# Designing a minibinder against a DUF1465 family protein

The target is a DUF1465 family protein from a Geminicoccaceae bacterium, and the sequence used here may be just one domain of it.

Target sequence: MSVVPLGSHGPSRRRSLLDMLLDEAVELAEAVRDYISERIPQDVNAVNAVDRLRESAEISRITSRVSFSVAWLLSRRAVLAGEISHEESLDDAYRLGGTGICDVEGDLPSTAPSRFLGLSQRSHSLYTRIARLDRDLDGRAGPLPG

The site lies mostly on helices, with a few loop residues, and mixes nonpolar, small polar and charged side chains. The binder has 74 residues, forming two helices joined by a loop.

Starting binder: MKKKKKDFKKEEVDDAVKLLKELIDDFEEIFEEIIEIFAKNGDDNGSSSDVKKIKEQVKKAFKKMKKFFKKIAK

The two are predicted to dock like this:
Amino acid sequence: MSVVPLGSHGPSRRRSLLDMLLDEAVELAEAVRDYISERIPQDVNAVNAVDRLRESAEISRITSRVSFSVAWLLSRRAVLAGEISHEESLDDAYRLGGTGICDVEGDLPSTAPSRFLGLSQRSHSLYTRIARLDRDLDGRAGPLPG
Amino acid sequence: MKKKKKDFKKEEVDDAVKLLKELIDDFEEIFEEIIEIFAKNGDDNGSSSDVKKIKEQVKKAFKKMKKFFKKIAK
Repeated sequence: MSVVPLGSHGPSRRRSLLDMLLDEAVELAEAVRDYISERIPQDVNAVNAVDRLRESAEISRITSRVSFSVAWLLSRRAVLAGEISHEESLDDAYRLGGTGICDVEGDLPSTAPSRFLGLSQRSHSLYTRIARLDRDLDGRAGPLPG
Repeated sequence: MKKKKKDFKKEEVDDAVKLLKELIDDFEEIFEEIIEIFAKNGDDNGSSSDVKKIKEQVKKAFKKMKKFFKKIAK
């Protein structure tokens, strides 16, 4: 199976899990920003106010998931770069935020736009994986490998 | 050696922080606008309670996130 390009197998410097997750998180953040920027506000007579509120709540959840994920990943890279110590990085300021909103599964109807459903699913998957890594920090003597 | 490492990392951090600040600001504007519309035209009891809860949760998350970004972007 020739799915691996020449460059990805060559050097001994492979992309780390943190690097891959950060690329995923930034790419997702850009997709979310693009989605929001293309969204047209609707306020006339509030005909679909409840549906708009559900959408806004989910956008809030998606945005929070991605933002806390990127912030967490940047802090872990700062540890590997020696800019903060592993011990410092366990402080609440560097831990994964968003408990109570980001860890809740989205509540979108199956008729929601597929692009929006995709952003909801991708952000939930990303946040959940990072939450597991964050919980694993408590059991480690040193930083996550780069 | 140290200079190279810091410069590369600082640029990536600055770019990511800028992107997230833009995203958060855009969403805050949209969310406040929709909340205001719903409060003006919507049902009072059940929907209003859920809206307030969501709004407070989102505000809390954004405040904590902004504090974190100030720390790593300095």

All structures and binding outcomes here are computed, and none is measured. Each candidate is made from the current lead, the best design so far, and compared with it. Edited residues always belong to the binder, and the residues they touch belong to the target.

## M65K + I72Q

Both edits put polar residues in place of nonpolar ones on the second helix. The starting design has no dependable placement on the target, so neither Met65 nor Ile72 has known partners.

One would expect this variant to bind more weakly than the starting design, which stays the lead. Its placement is also uncertain, so contacts cannot explain the drop.

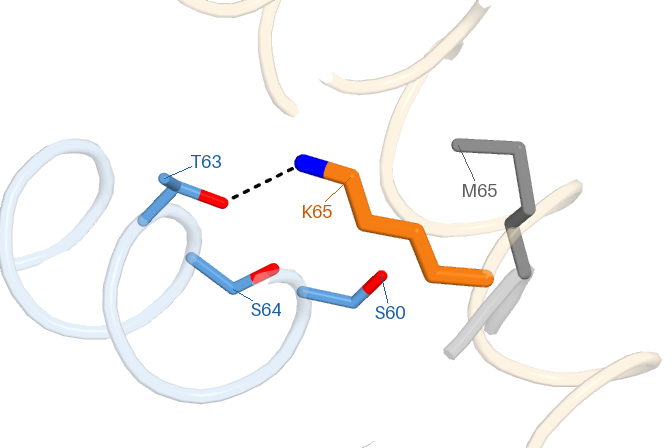
M65K near target Ser60, Thr63 and Ser64, with the old binder overlaid on the new pose, the old side chain gray, the new one orange and target residues blue. In every panel, a dashed line is a polar contact in that particular model; only those that persist from model to model count as bonds in the text.

## I34D + I35F

Neighboring isoleucines on the first helix, still without assignable contacts, become an acid and an aromatic residue.

Predicted binding rises, and this candidate becomes the lead. The binder now has a defined pose: Asp34 forms a salt bridge with target Arg39 and a hydrogen bond to Ser56, while Phe35 rests against target Leu53. Pairing a directional polar contact with a nonpolar one plausibly fixes the helix's position, though neither edit is tested alone.

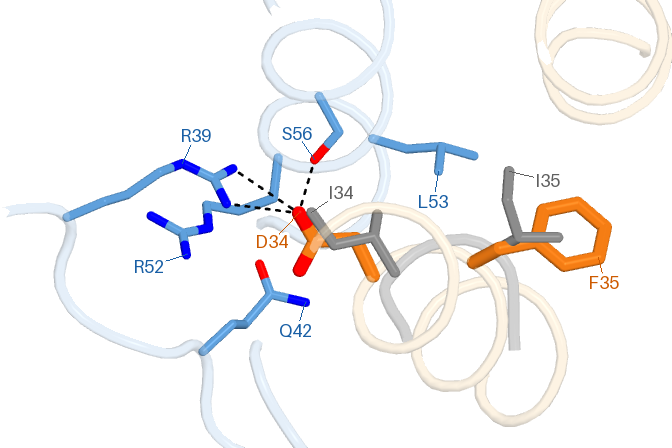
I34D + I35F beside target Arg39, Arg52, Leu53 and Ser56.

## K9N + V51A

Lys9 forms a salt bridge with target Asp19, but also lies against Arg77 and near Arg13, which share its charge. Val51 leans on target Leu53.

The target is predicted to associate with this variant about as readily as with the current lead, so the edits are dropped. Asn9 only grazes Arg77, and Ala51 only grazes Leu53. Relief from repulsion may offset the lost salt bridge and packing.

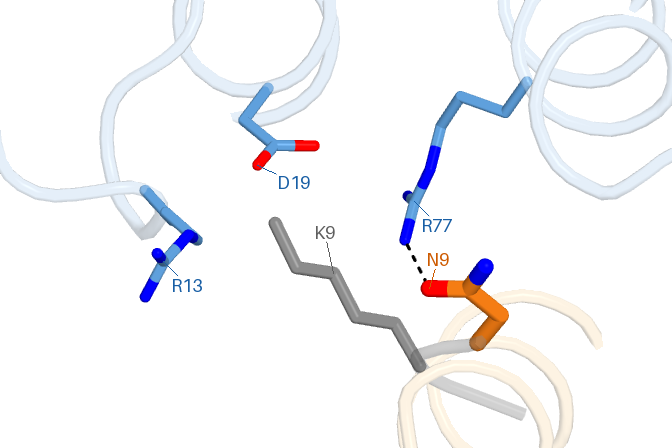
K9N with target Arg13, Asp19 and Arg77.

## E22S + Q57L

Glu22 makes a salt bridge with target Arg33, and Gln57 just brushes target Ile101.

This variant should bind about as tightly as the current lead, by prediction, and is not kept. Ser22 has no stable partner, while Leu57 settles against Ile101. The changes may cancel, or both may matter little.

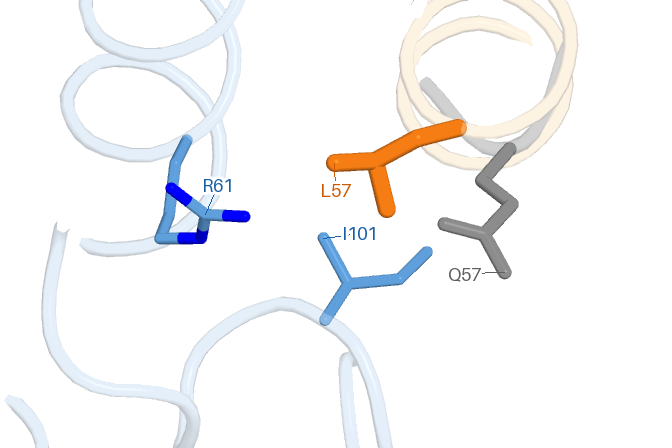
Q57L near target Arg61 and Ile101, with the old binder overlaid on the new pose.

## V58Y + A61L

Two side chains on the second helix grow. Val58 contacts target Ser60 and Ile101, and Ala61 contacts target Phe68.

Modelled binding holds steady, and the lead is unchanged. Both new residues keep the old partners, and Tyr58 adds a hydrogen bond to the backbone of target Ala57. Binder Phe62, however, loses target Thr63. This face seems to accept extra bulk without rewarding it.

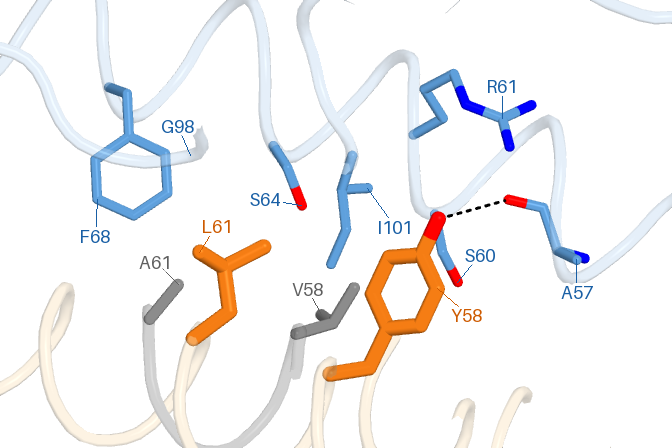
V58Y + A61L among target Ala57, Ser60, Phe68 and Ile101.

## F8W

Phe8, near the binder's N-terminus, has no lasting contact with the target. It becomes tryptophan.

The variant is predicted to associate more readily than the current lead and replaces it. Trp8 lies against target Asp19, Leu22, Val26 and Arg77, hydrogen bonds to Asp23, and makes a backbone hydrogen bond with Arg77. This lone edit earns the credit, probably because indole offers both a broader surface and an NH donor, suiting a patch of mixed polarity.

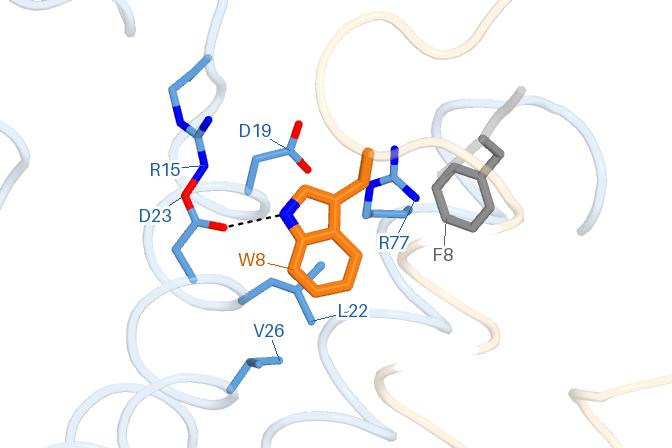
F8W with target Asp19, Leu22, Asp23, Val26 and Arg77, the old binder overlaid on the new pose.

## A16Y + F62S

Ala16 makes only glancing contact with target Val26. Phe62 covers target Ser60, Thr63 and Ser64.

One would expect binding about as tight as the current lead's, so neither edit is carried forward. Tyr16 reaches target Leu22, Val26 and Leu74, but Ser62 loses touch with the target, and binder Trp8 gives up Asp19 and Leu22. The tyrosine may partly be taking over surface that was already covered.

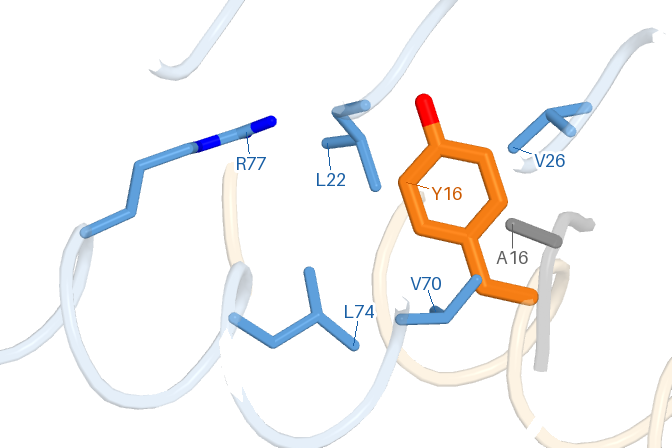
A16Y facing target Leu22, Val26 and Leu74.

## K6P + F38P

Prolines replace Lys6, which sits near the like-charged target Arg14, and Phe38, which lies across target Ala49, Val50 and Leu53.

Binding drops in the model, and the lead stands. Neither proline holds a contact, the binder shifts, and its Phe31 comes away from target Leu53. Losing the ring at 38 is a likely cost. Proline also lacks the backbone NH that helices use for hydrogen bonding, so either substitution could disturb the first helix.

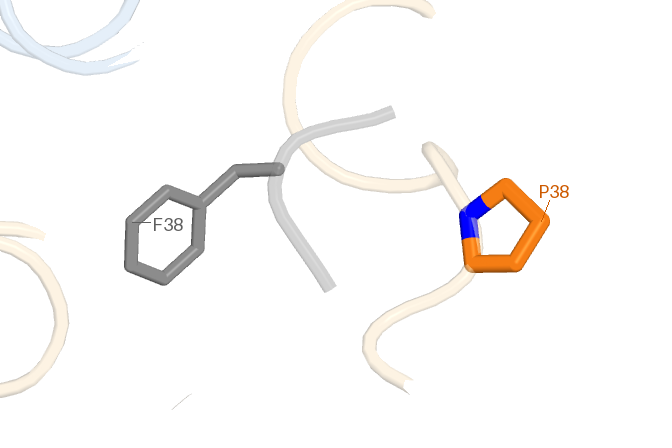
F38P with the old binder overlaid on the new pose and no target residue close enough to draw.

## L19Y + F38S

Leu19 touches target Ala29 and Arg33. Phe38, over target Ala49, Val50 and Leu53, this time becomes serine.

The target is expected to associate less readily with this variant, which is set aside. Ser38 retains only Leu53, and Tyr19 trades Ala29 for target Glu30. New salt bridges from binder Glu22 and Asp26 to Arg33 do not compensate. Both replacements of Phe38 accompany a predicted loss, suggesting that the patch needs a large nonpolar cover, although each comes with another edit.

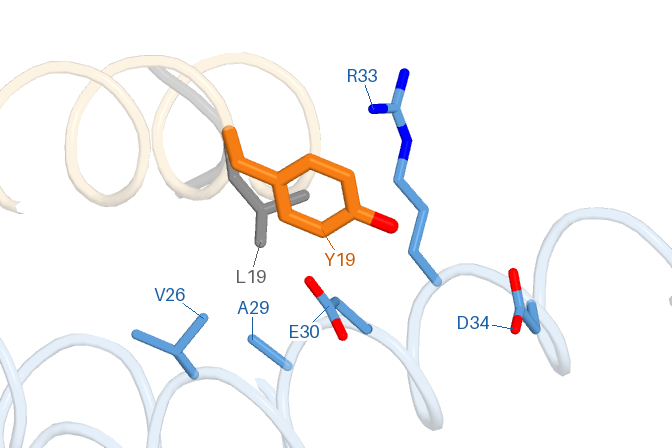
L19Y near target Ala29, Glu30 and Arg33.

## F27N + I30E

Two nonpolar residues in the first helix turn polar. Phe27 rests on target Ser56, Ile59 and Ser60, and Ile30 on target Ile36.

One would expect much tighter binding, and this candidate takes over as lead. Glu30 forms salt bridges with target Arg39 and Arg52, while binder Asp34 lets go of Arg39. Asn27 sits lightly by target Ile59, Ser60 and Thr63. An acid is a natural match for the arginines, and a small amide may suit the hydroxyl-rich surface better than a phenyl ring. Their separate contributions are unknown.

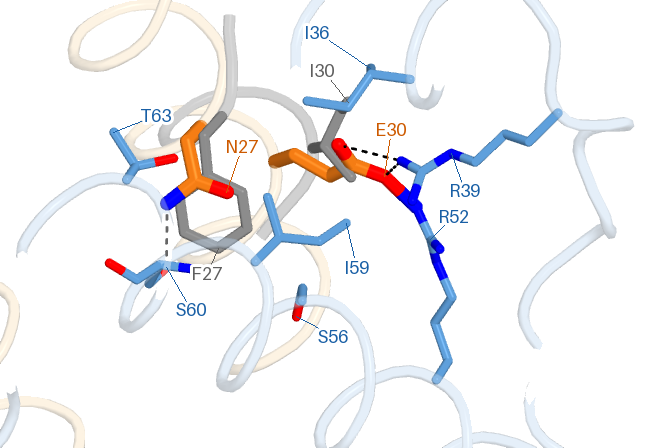
F27N + I30E with target Arg39, Arg52, Ile59, Ser60 and Thr63.

## I37M + F68W

Ile37 contacts target Val44, and the binder's Phe68 contacts target Ala71.

Computed binding falls, so the current lead remains. Met37 only skims target Gln42 and Val44, while Trp68 keeps Ala71 and extends to target Ala93, Tyr94 and Arg95. Elsewhere, binder Asn41 and Val58 lose their hold on target Ala46 and Ile101. The bigger ring may unsettle the fit; touching more residues does not guarantee a better interface.

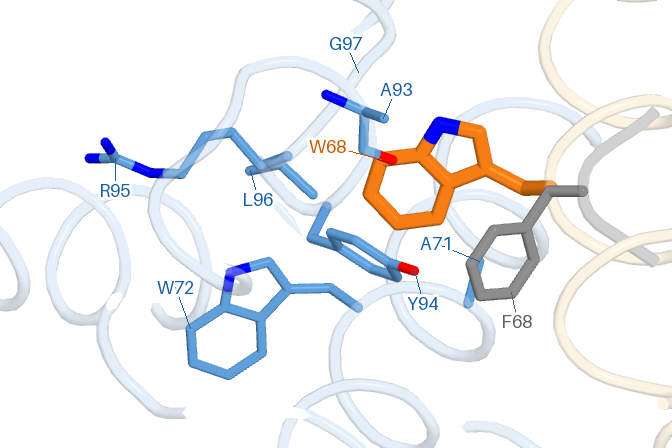
F68W beside target Ala71, Ala93, Tyr94 and Arg95.

## L20K + F31I

Leu20 nestles against target Ser67 and Val70. Phe31 spans target Leu53, Ser56 and Ala57.

The variant is predicted to associate far less readily than the current lead and is discarded. It can no longer be placed reliably on the target. Lysine would bring a charge into a close, uncharged contact, and isoleucine lacks phenylalanine's reach, so either could be responsible.

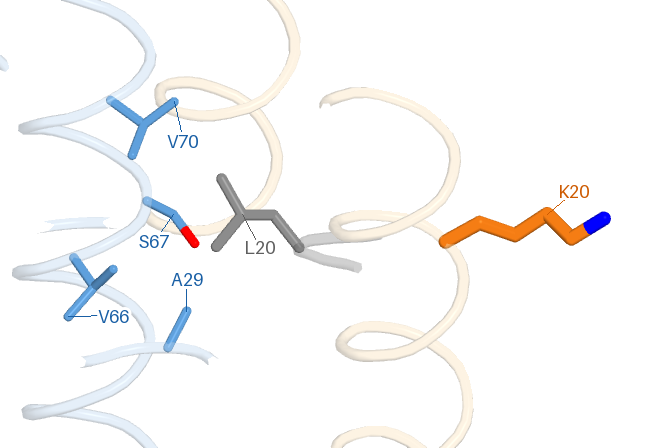
L20K near target Ala29, Val66, Ser67 and Val70, with the variant overlaid on the earlier design's pose.

## V13T + I24A

Val13 sits against target Leu74, while Ile24 lightly brushes target Thr63 and Ser67.

One would expect weaker binding, and the lead is retained. Thr13 still meets Leu74, and Ala24 still grazes Thr63, so the contacts explain little. A hydroxyl may be a poor partner for leucine, or trimming Ile24 may loosen the binder's own packing.

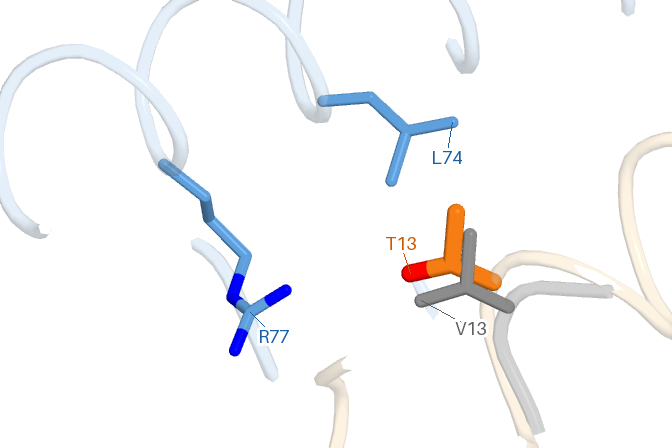
V13T next to target Leu74 and Arg77.

## S49K + F69L

Both edits lie on the second helix. Ser49 has no consistent target partner, and Phe69 touches target Ser67.

Predicted binding rises, making this the new lead. Neither Lys49 nor Leu69 holds a target contact, so the gain has no direct explanation. Elsewhere, binder Val13 gains target Arg77 and binder Leu23 gains Val32 and Thr63, while binder Glu30 loses Arg52. The edits may act indirectly, by changing how the helices settle.

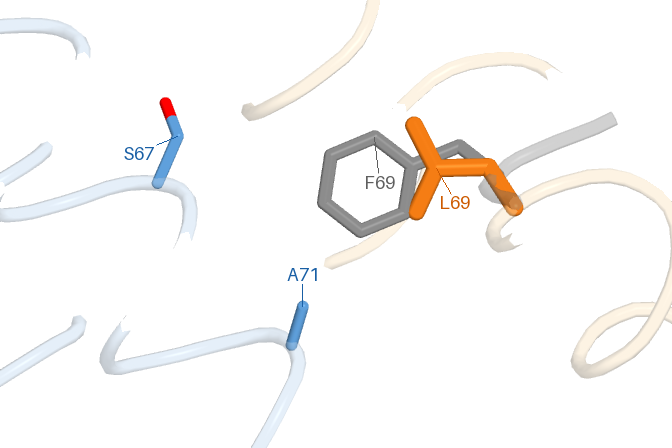
F69L near target Ser67 and Ala71.

## L19F + M65K

Leu19 lies along target Ala29, Glu30 and Arg33. Met65 fits against target Ser67, Phe68 and Ala71.

The modelled variant associates far less readily than the current lead and is not adopted. Phe19 keeps the same partners. Lys65 hydrogen bonds to target Ser64 but loses Ala71, and binder Asn27 loses a hydrogen bond to target Ser60. Burying a charge at 65 is a plausible cost, consistent with the earlier M65K candidate. Yet both aromatic replacements of Leu19 also accompany predicted losses, so blame cannot be assigned.

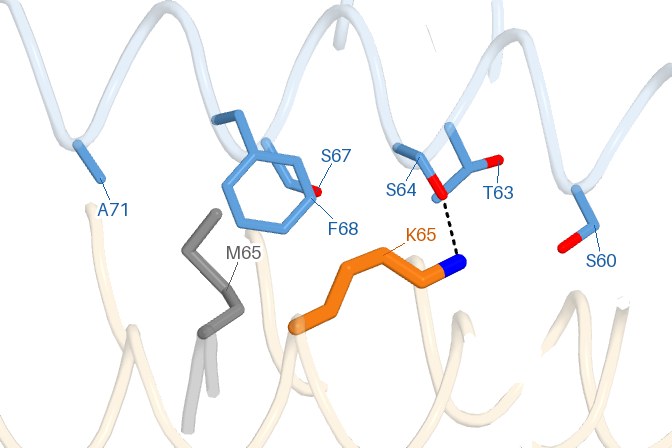
M65K among target Ser64, Ser67, Phe68 and Ala71.

## L20M

Leu20, against target Ser67 and Val70, changes alone to another nonpolar residue of similar size.

One would expect much weaker binding, and the current lead stays. Met20 keeps those partners and adds target Ala29 and Val66, while binder Phe31 loses target Ser60. The contacts alone do not account for so large a drop. Leucine's compact, branched shape probably fits better than a long, flexible chain, a reading that also fits the L20K result.

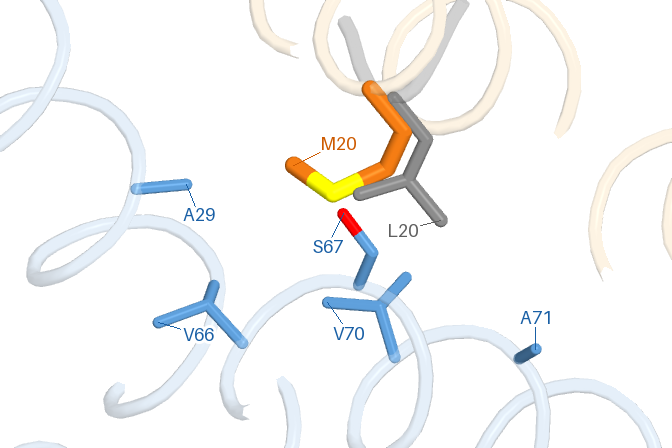
L20M surrounded by target Ala29, Val66, Ser67 and Val70.

## The resulting design

The best design is the S49K + F69L candidate, which carries F8W + F27N + I30E + I34D + I35F + S49K + F69L in all. It is predicted to bind far better than the starting design, with a confidently modelled interface.

Final binder: MKKKKKDWKKEEVDDAVKLLKELIDDNEEEFEEDFEIFAKNGDDNGSSKDVKKIKEQVKKAFKKMKKFLKKIAK

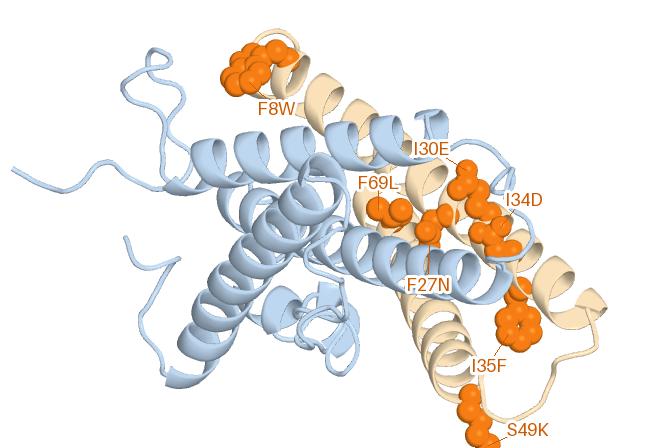
The whole final complex, with the target pale blue, the binder pale orange and side chains that differ from the start shown as orange spheres.

## What this target wants

The predictions favor a first helix whose chemistry changes along its length. Binder Val13, Leu19, Leu20 and Leu23 provide aliphatic packing against the surface that includes target Ala29, Val32, Val70 and Leu74, with the clearest evidence for leucine at 20. Next comes a small polar residue, Asn27, hydrogen bonding to target Ser60. Acids at 30 and 34 then meet target Arg39 and Arg52, and phenylalanines at 31, 35 and 38 gather around target Leu53. Tryptophan at 8 helps when introduced, although it is not among the final interface's steady contacts.

On the second helix, the models favor keeping nonpolar Met65 against target Phe68 and Ala71. Binder Asp50 and Lys64 add salt bridges to target Arg54 and Asp92, though neither is tested by an edit. Positions 57, 58, 61 and 62 appear more forgiving.

The predictions argue against methionine at 20 and, less firmly because the edits come in pairs, against lysine at 20 or 65, aromatics at 19, smaller residues at 31 or 38, and proline in the first helix. Overall, they favor matching shape and charge over simply adding contacts.